# Reshaping a nanobody against an archaeal RNase P protein

The target is ribonuclease P protein component 2 from Candidatus Nanohaloarchaea, part of the enzyme that trims precursor tRNAs. The site spans helices, a loop and a strand residue, and mixes hydrophobic with polar side chains.

Target sequence: MKRKIPAERKSQRYIKFKIHSNTDHSLSDIVEEFWSAVHSYMGSKDASQAEPWLIANKFSRQNQEGVIRVNRDFEDDLRTSLILIDKVQGEDAFLSTQDVSGTLRKLD

Starting nanobody (VHH): QVQLQESGGGLVQAGGSLRLSCAASGHIFSINDIGWFRQAPGKEREFVGAIKWRDGSTSYADSVKDRFTISRDNAKNTVYLEMNNLKPEDTAVYYCAALLALDVDPRTKEYYSYWGQGTQVTVSS

Folding the sequences together gives this model.
Amino acid sequence: MKRKIPAERKSQRYIKFKIHSNTDHSLSDIVEEFWSAVHSYMGSKDASQAEPWLIANKFSRQNQEGVIRVNRDFEDDLRTSLILIDKVQGEDAFLSTQDVSGTLRKLD
Amino acid sequence: QVQLQESGGGLVQAGGSLRLSCAASGHIFSINDIGWFRQAPGKEREFVGAIKWRDGSTSYADSVKDRFTISRDNAKNTVYLEMNNLKPEDTAVYYCAALLALDVDPRTKEYYSYWGQGTQVTVSS
Repeated sequence: MKRKIPAERKSQRYIKFKIHSNTDHSLSDIVEEFWSAVHSYMGSKDASQAEPWLIANKFSRQNQEGVIRVNRDFEDDLRTSLILIDKVQGEDAFLSTQDVSGTLRKLD
Repeated sequence: QVQLQESGGGLVQAGGSLRLSCAASGHIFSINDIGWFRQAPGKEREFVGAIKWRDGSTSYADSVKDRFTISRDNAKNTVYLEMNNLKPEDTAVYYCAALLALDVDPRTKEYYSYWGQGTQVTVSS
């Protein structure tokens, strides 16, 4: 089998995450670390196939929570990429992931 | 990881035209929008316009929308800001910026992760 992409639209996964740090970080702060971690773990080829995107309107600076969309086949690679984050803007931080959903909707 | 470089600034007479370029390099597949902003001395950086990287759709600040046009050249990974009928109040340092998240208002400068160094545009009477 040459390509594993199915004839129908690829399934998406929505992963809720929380930032644990001594500083309340902005979306732009975590976006930089997110893309850096994704590229470091997956490389550019796999990252482009994974299509990982932070969903800006689901980011809460007050709660330090957000949502990432990713193609289903790359969910585990994405989770591993996020585990590698240990700083945001030079300050100690780590991310925890919780809910995973096949559709974007209000998460708990 | 994304580097942006503006060029094309300079001195121009009122009523004239200028085209600015924003060359993107690095991890450009992560770009959702390229925005143009400007900052006059002593003022806050203000939105000028933006283009979506993938589909080329554009939006503009009201003060420029009949005079400025944003386009891109995908082969060169370059976005252009075509400025026509320039006025002295258009004098500013112009910056391009990259927005790397989905579902965000491109007018909001705080959502942009990478910024160029800026290029000076001076419009004389």

Every structure and binding effect here is inferred by computation, not measured. Numbering runs sequentially along each chain and follows no antibody scheme. Each step swaps binder residues in the working design, the best so far. We begin with a nanobody that has no reliable placement on the target.

## Asp103 to Trp

What happens when Asp103, in the binder's CDR3 loop, becomes Trp?

Prediction: The design ranks worse, and the swap is dropped. Neither version docks convincingly, so contacts cannot tell us why.

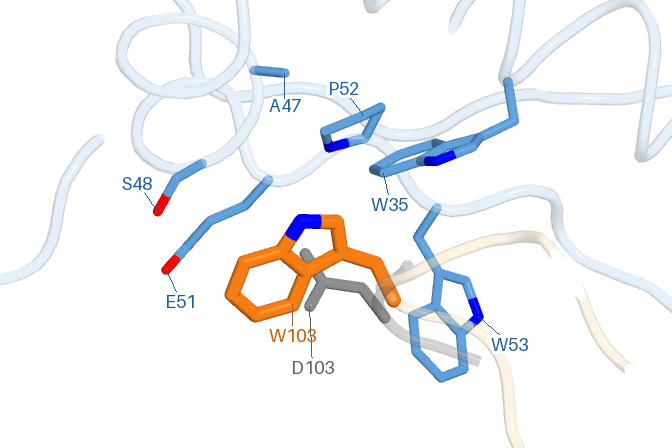
Asp103 (gray, overlaid on the new pose) to Trp (orange), with target residues including Trp35, Glu51 and Trp53 in blue. The close-ups each come from a single predicted structure, whose polar contacts are dashed; the text follows the consensus of the predictions, so the two can differ.

## Asp103 to Tyr, Ser113 to Asn

What about Asp103 to Tyr together with Ser113 to Asn, also in CDR3?

Prediction: Predicted affinity decreases, and both are dropped. Placement stays uncertain, and we cannot separate their effects.

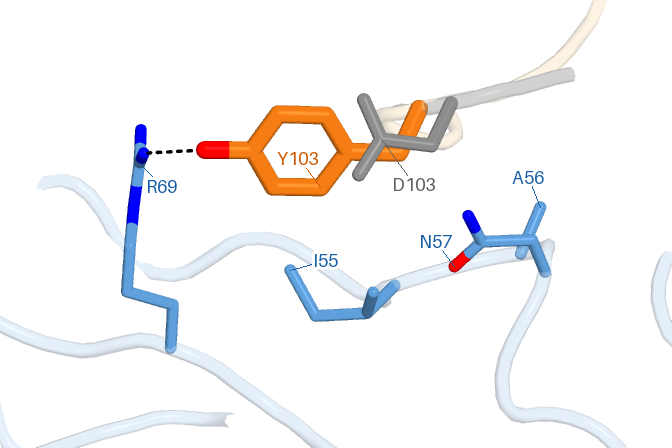
Asp103 to Tyr, with target Ile55, Ala56, Asn57 and Arg69.

## His27 to Asn

Does swapping His27 to Asn in CDR1 matter?

Prediction: The ranking is about the same, so His27 stays. There is still no dependable interface to inspect.

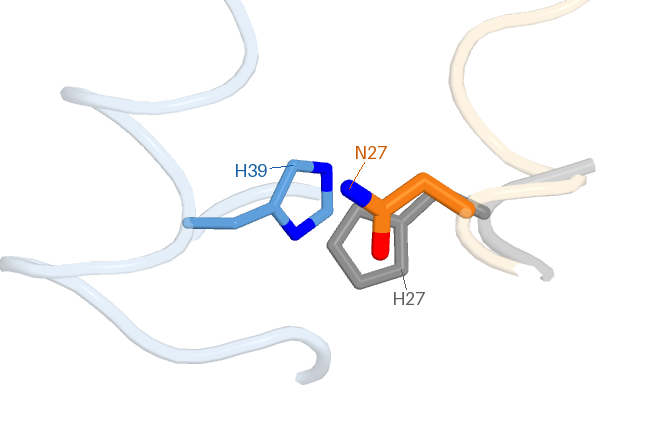
His27 to Asn, with target His39.

## Ser113 to Pro

How does Ser113 to Pro fare?

Prediction: It ranks worse and is set aside. Proline restricts the backbone, but without a trustworthy pose the cause remains open.

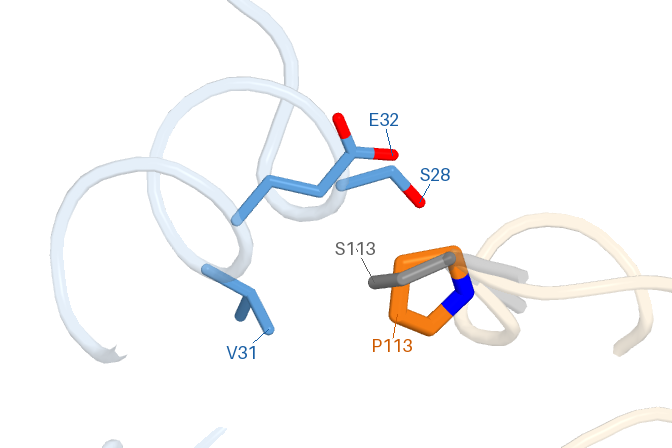
Ser113 to Pro, with target Ser28, Val31 and Glu32.

## Phe29 to Tyr

What does Phe29 to Tyr do in CDR1?

Prediction: Predicted affinity increases greatly, and Tyr29 enters the working design. The previously unsettled binder now has a well-defined pose. Tyr29 rests against target Trp35, Ser44 and Ala47 and hydrogen-bonds to target His39. Tyrosine adds only a hydroxyl, so that directional bond plausibly helps fix the ring in place.

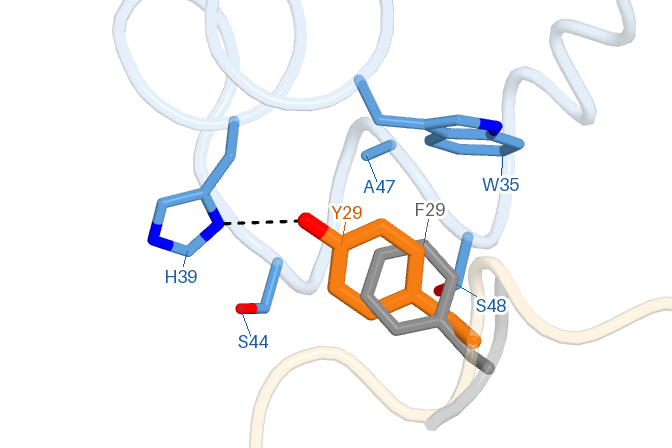
Phe29 to Tyr, with target Trp35, His39, Ser44 and Ala47.

## Leu100 to Ile

What if Leu100 in CDR3 becomes its isomer, Ile?

Prediction: Predicted affinity is far lower, so Leu100 stays. Leucine nestles against target Val31 and Trp35, with a backbone hydrogen bond to Trp35. With isoleucine the pose becomes uncertain. Branching closer to the backbone may spoil the fit despite similar hydrophobicity.

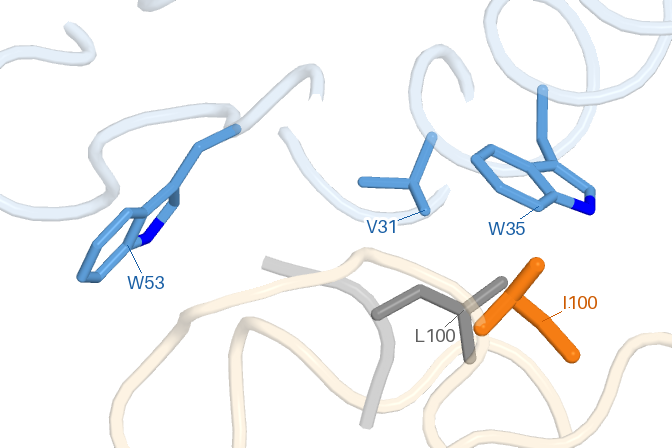
Leu100 to Ile, with target Val31, Trp35 and Trp53.

## Tyr29 to Met, Ser30 to Val

How do Tyr29 to Met and Ser30 to Val fare together?

Prediction: The pair ranks far worse and is discarded. Both original residues touch target Trp35, and Tyr29 bonds to target His39, whereas the variant has no reliable placement. Losing the ring and hydroxyl is a plausible cause, but Val30 may contribute.

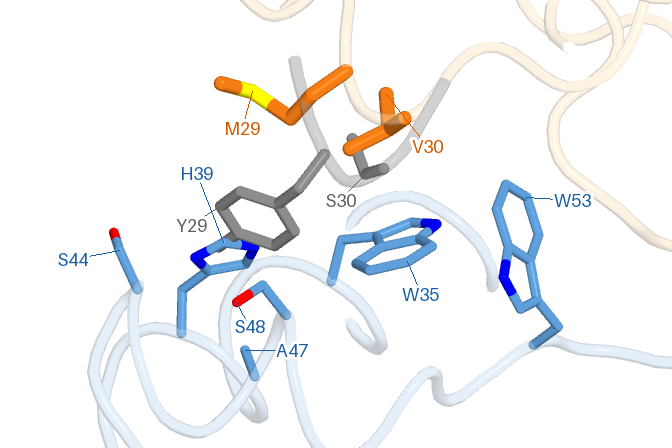
Tyr29 to Met and Ser30 to Val, with target Trp35, His39 and Trp53.

## Ile31 to Val

What follows from shortening Ile31 to Val in CDR1?

Prediction: Predicted affinity is essentially unchanged, and Ile31 stays. Either residue only grazes target Trp53, so the missing carbon probably contributes little.

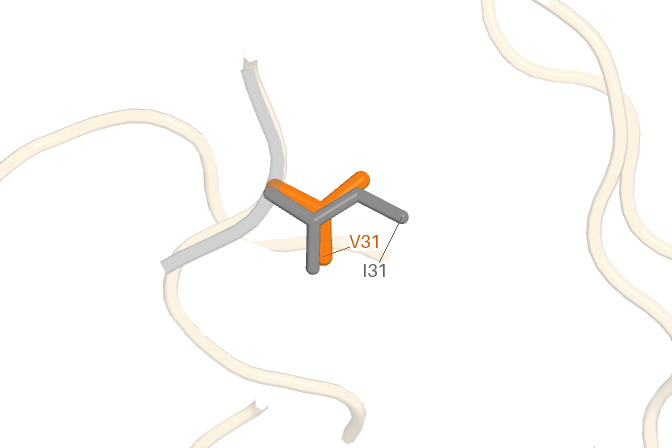
Ile31 to Val, with no target residue near enough to draw.

## Val104 to Ala

And shortening Val104 to Ala in CDR3?

Prediction: Predicted affinity is far higher, and Ala104 joins the working design. Valine presses on target Ala56, while alanine hardly reaches it. Perhaps the branched side chain crowds the target loop, and trimming it lets CDR3 settle.

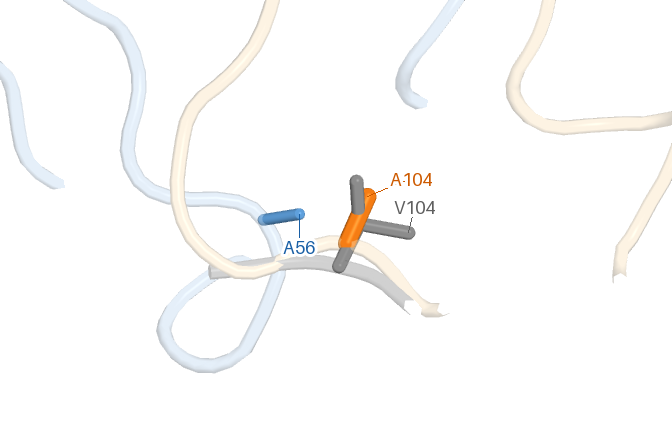
Val104 to Ala, with target Ala56.

## Ile31 to Tyr

What happens on enlarging Ile31 to Tyr?

Prediction: The design ranks far worse, so Ile31 remains. Its light touch on target Trp53 gives way to an uncertain pose for the whole binder. There may be room here for isoleucine or valine but not for a ring.

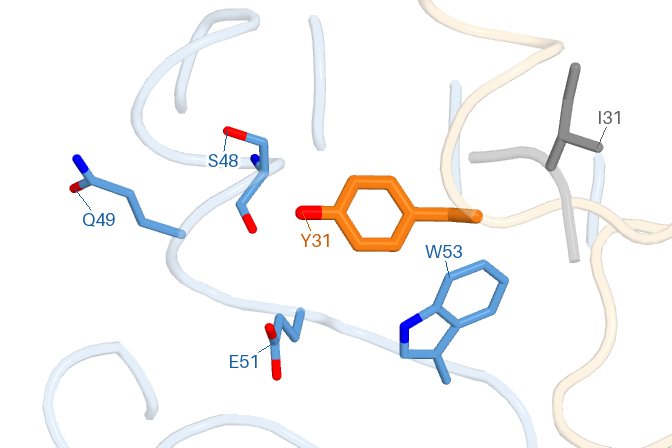
Ile31 to Tyr, overlaid on the earlier pose, with target Ser48, Glu51 and Trp53.

## Tyr112 to Leu

Where does Tyr112 to Leu, in CDR3, take us?

Prediction: Predicted affinity decreases sharply, and Tyr112 is kept. Both residues merely brush target Ser28, so local contacts do not explain it. Elsewhere, binder His27 loses its packing and hydrogen bond with target His39, Tyr29 trades packing on target Ser44 for His39, and Tyr111 gains target Ala56. Tyr112 may therefore help position the binder's loops.

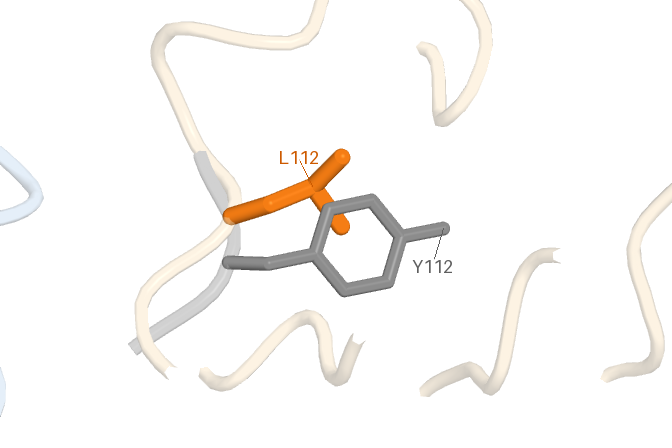
Tyr112 to Leu, with no target residue close enough to show.

## Ala104 to His

How does the design respond to Ala104 to His?

Prediction: It ranks far worse, and Ala104 stays. Histidine makes fuller contact with target Ala56 than alanine does, but binder Leu100 loses target Val31. As with valine, bulk here may displace the rest of CDR3.

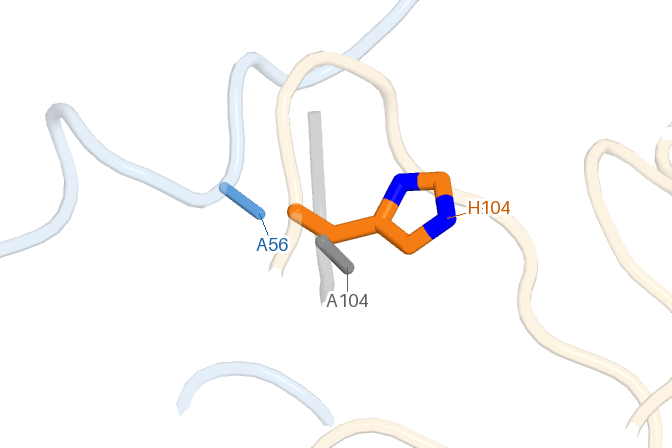
Ala104 to His, with target Ala56.

## Tyr111 to Asp

What does Tyr111 to Asp do in CDR3?

Prediction: Predicted affinity holds about level, and Tyr111 remains. Both side chains lie against target Leu27, suggesting that this contact does not need an aromatic ring.

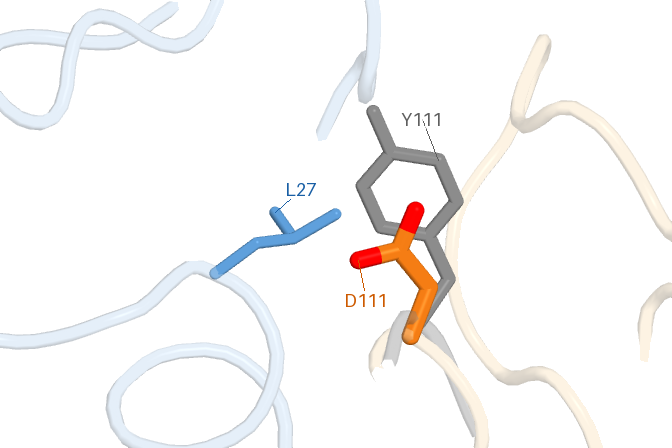
Tyr111 to Asp, with target Leu27.

## Ala101 to Thr

What if Ala101 in CDR3 grows to Thr?

Prediction: The ranking hardly moves, so Ala101 stays. Alanine skims target Leu27, Val31, Trp53, Leu54 and Ala56, while threonine sits firmly against Leu27, Val31 and Leu54. Binder Leu102 gains target Arg69, and Ser113 loses target Glu32. The cost of placing a hydroxyl among hydrophobic residues may offset the added packing.

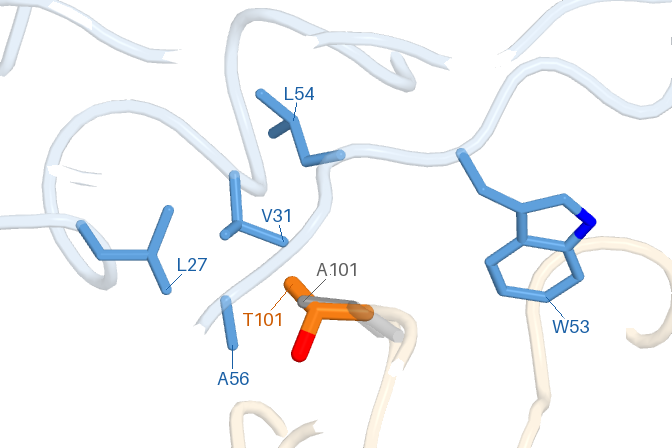
Ala101 to Thr, with target Leu27, Val31 and Leu54.

## Ile31 to Asp, Tyr114 to Asn

What comes of pairing Ile31 to Asp with the CDR3 swap Tyr114 to Asn?

Prediction: Predicted affinity is much lower, and neither is kept. Asp31 forms a salt bridge with target Arg69 in place of the faint Trp53 contact, while Asn114 loses tyrosine's slight touch on target Glu32. Binder His27 and Tyr29 both lose their hydrogen bonds to target His39, and Tyr29 leaves target Ser44. Those losses may outweigh the salt bridge, though neither swap can be singled out.

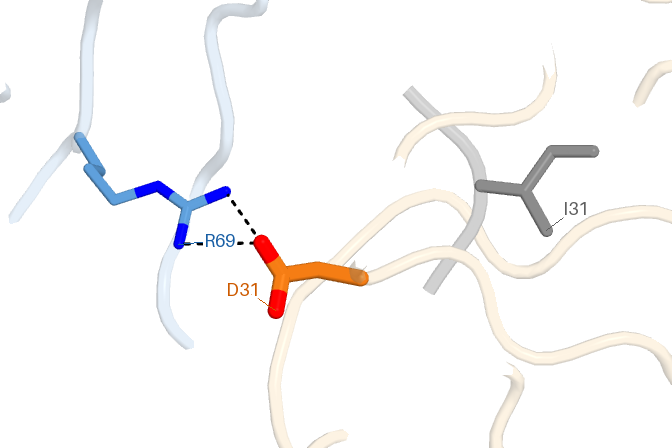
Ile31 to Asp, with the old binder overlaid on the new pose, beside target Arg69.

## Ala104 to Lys

What about Ala104 to Lys?

Prediction: Predicted affinity decreases steeply, so Ala104 stays. Alanine sits just within reach of target Ala56, but the lysine variant cannot be placed reliably. Charge may contribute, yet size is the simpler reading, since valine, histidine and lysine all trail alanine.

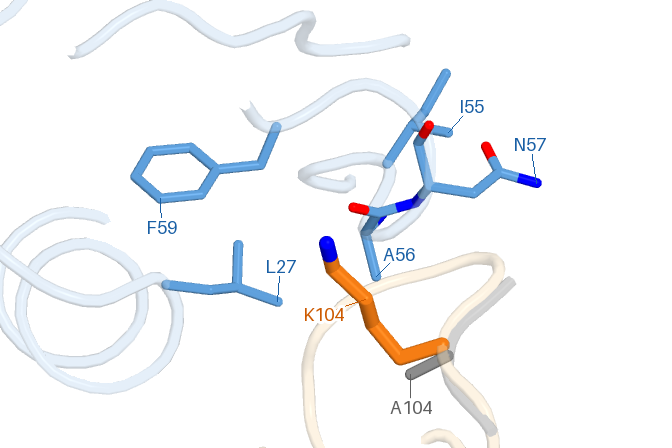
Ala104 to Lys, overlaid on the earlier pose, with target Leu27, Ala56 and Phe59.

## Leu102 to Ser

What happens when Leu102 in CDR3 becomes Ser?

Prediction: The design ranks about the same, and Leu102 stays. Both residues contact target Trp53 and form backbone-to-backbone hydrogen bonds with target Leu54 and Ala56. Serine adds a hydrogen bond to target Arg69. The shared backbone pairing may explain why such different side chains are tolerated.

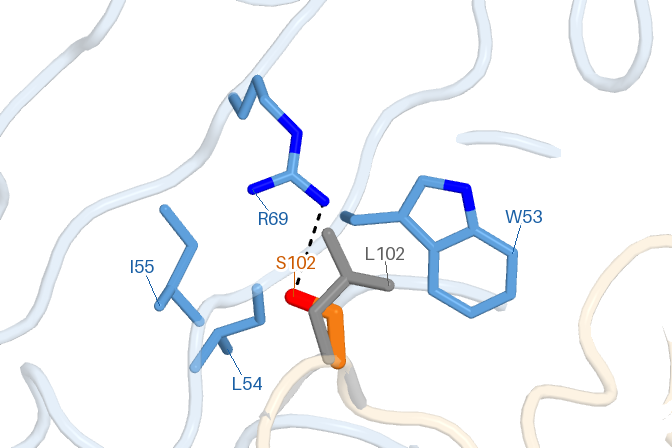
Leu102 to Ser, with target Trp53, Leu54, Ile55 and Arg69.

## Ala101 to Val, Leu102 to Ile

How do Ala101 to Val and Leu102 to Ile fare together?

Prediction: Predicted affinity increases, and both enter the working design. Val101 turns glancing contacts into packing against target Leu27, Val31, Leu54 and Ala56, offering threonine's shape without its hydroxyl. Ile102 keeps the Trp53 contact and backbone bonds while adding target Ile55 and Arg69. Meanwhile, binder Ser113 loses target Glu32, and binder Arg54 approaches the likewise positive Arg69. Better hydrophobic filling probably outweighs these changes, but the credit belongs to the pair.

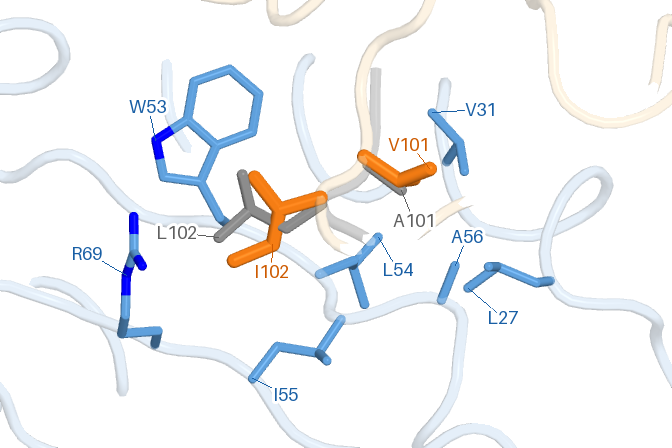
Ala101 to Val and Leu102 to Ile, with target Leu27, Val31, Trp53, Ile55 and Arg69.

## Tyr29 to Phe

In this setting, what does returning Tyr29 to Phe do?

Prediction: Predicted affinity is lower, so Tyr29 stays. Phenylalanine touches target His39 and Ser44 but loses the His39 hydrogen bond and the packing on Trp35, Ala47 and Ser48. Binder Val101 also loses target Val31, and Arg54 moves away from target Arg69. This again suggests that the hydroxyl positions the ring.

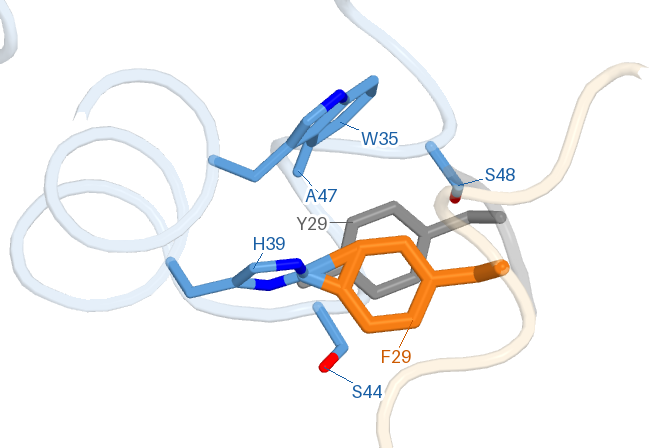
Tyr29 to Phe, with target Trp35, His39, Ser44, Ala47 and Ser48.

## What this target wants

The best design carries Phe29 to Tyr, Ala101 to Val, Leu102 to Ile and Val104 to Ala. It ranks far better than the start and has a confidently modelled interface.

Final sequence: QVQLQESGGGLVQAGGSLRLSCAASGHIYSINDIGWFRQAPGKEREFVGAIKWRDGSTSYADSVKDRFTISRDNAKNTVYLEMNNLKPEDTAVYYCAALLVIDADPRTKEYYSYWGQGTQVTVSS

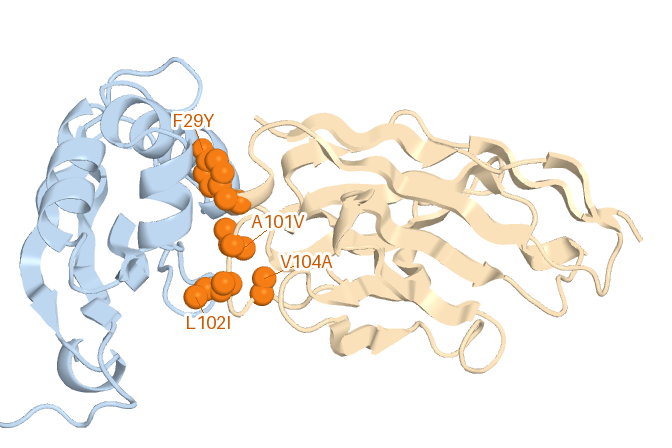
The final complex, with the target pale blue, the binder pale orange and the changed side chains as orange spheres.

The predictions favor an interface carried by CDR1 and CDR3. Binder position 29 calls for tyrosine, its ring against target Trp35 and its hydroxyl available to target His39. In CDR3, they favor leucine at 100 and the branched hydrophobic pair Val101 and Ile102, with the backbone at 102 bonded to the target loop. Position 104 does best as a small alanine, 31 suits a modest aliphatic residue, and Tyr112 is worth keeping despite its scant contact.

The same predictions argue against bulk at 104, tyrosine at 31, isoleucine at 100, and new contacts that come at the expense of the hydrogen bond between binder Tyr29 and target His39.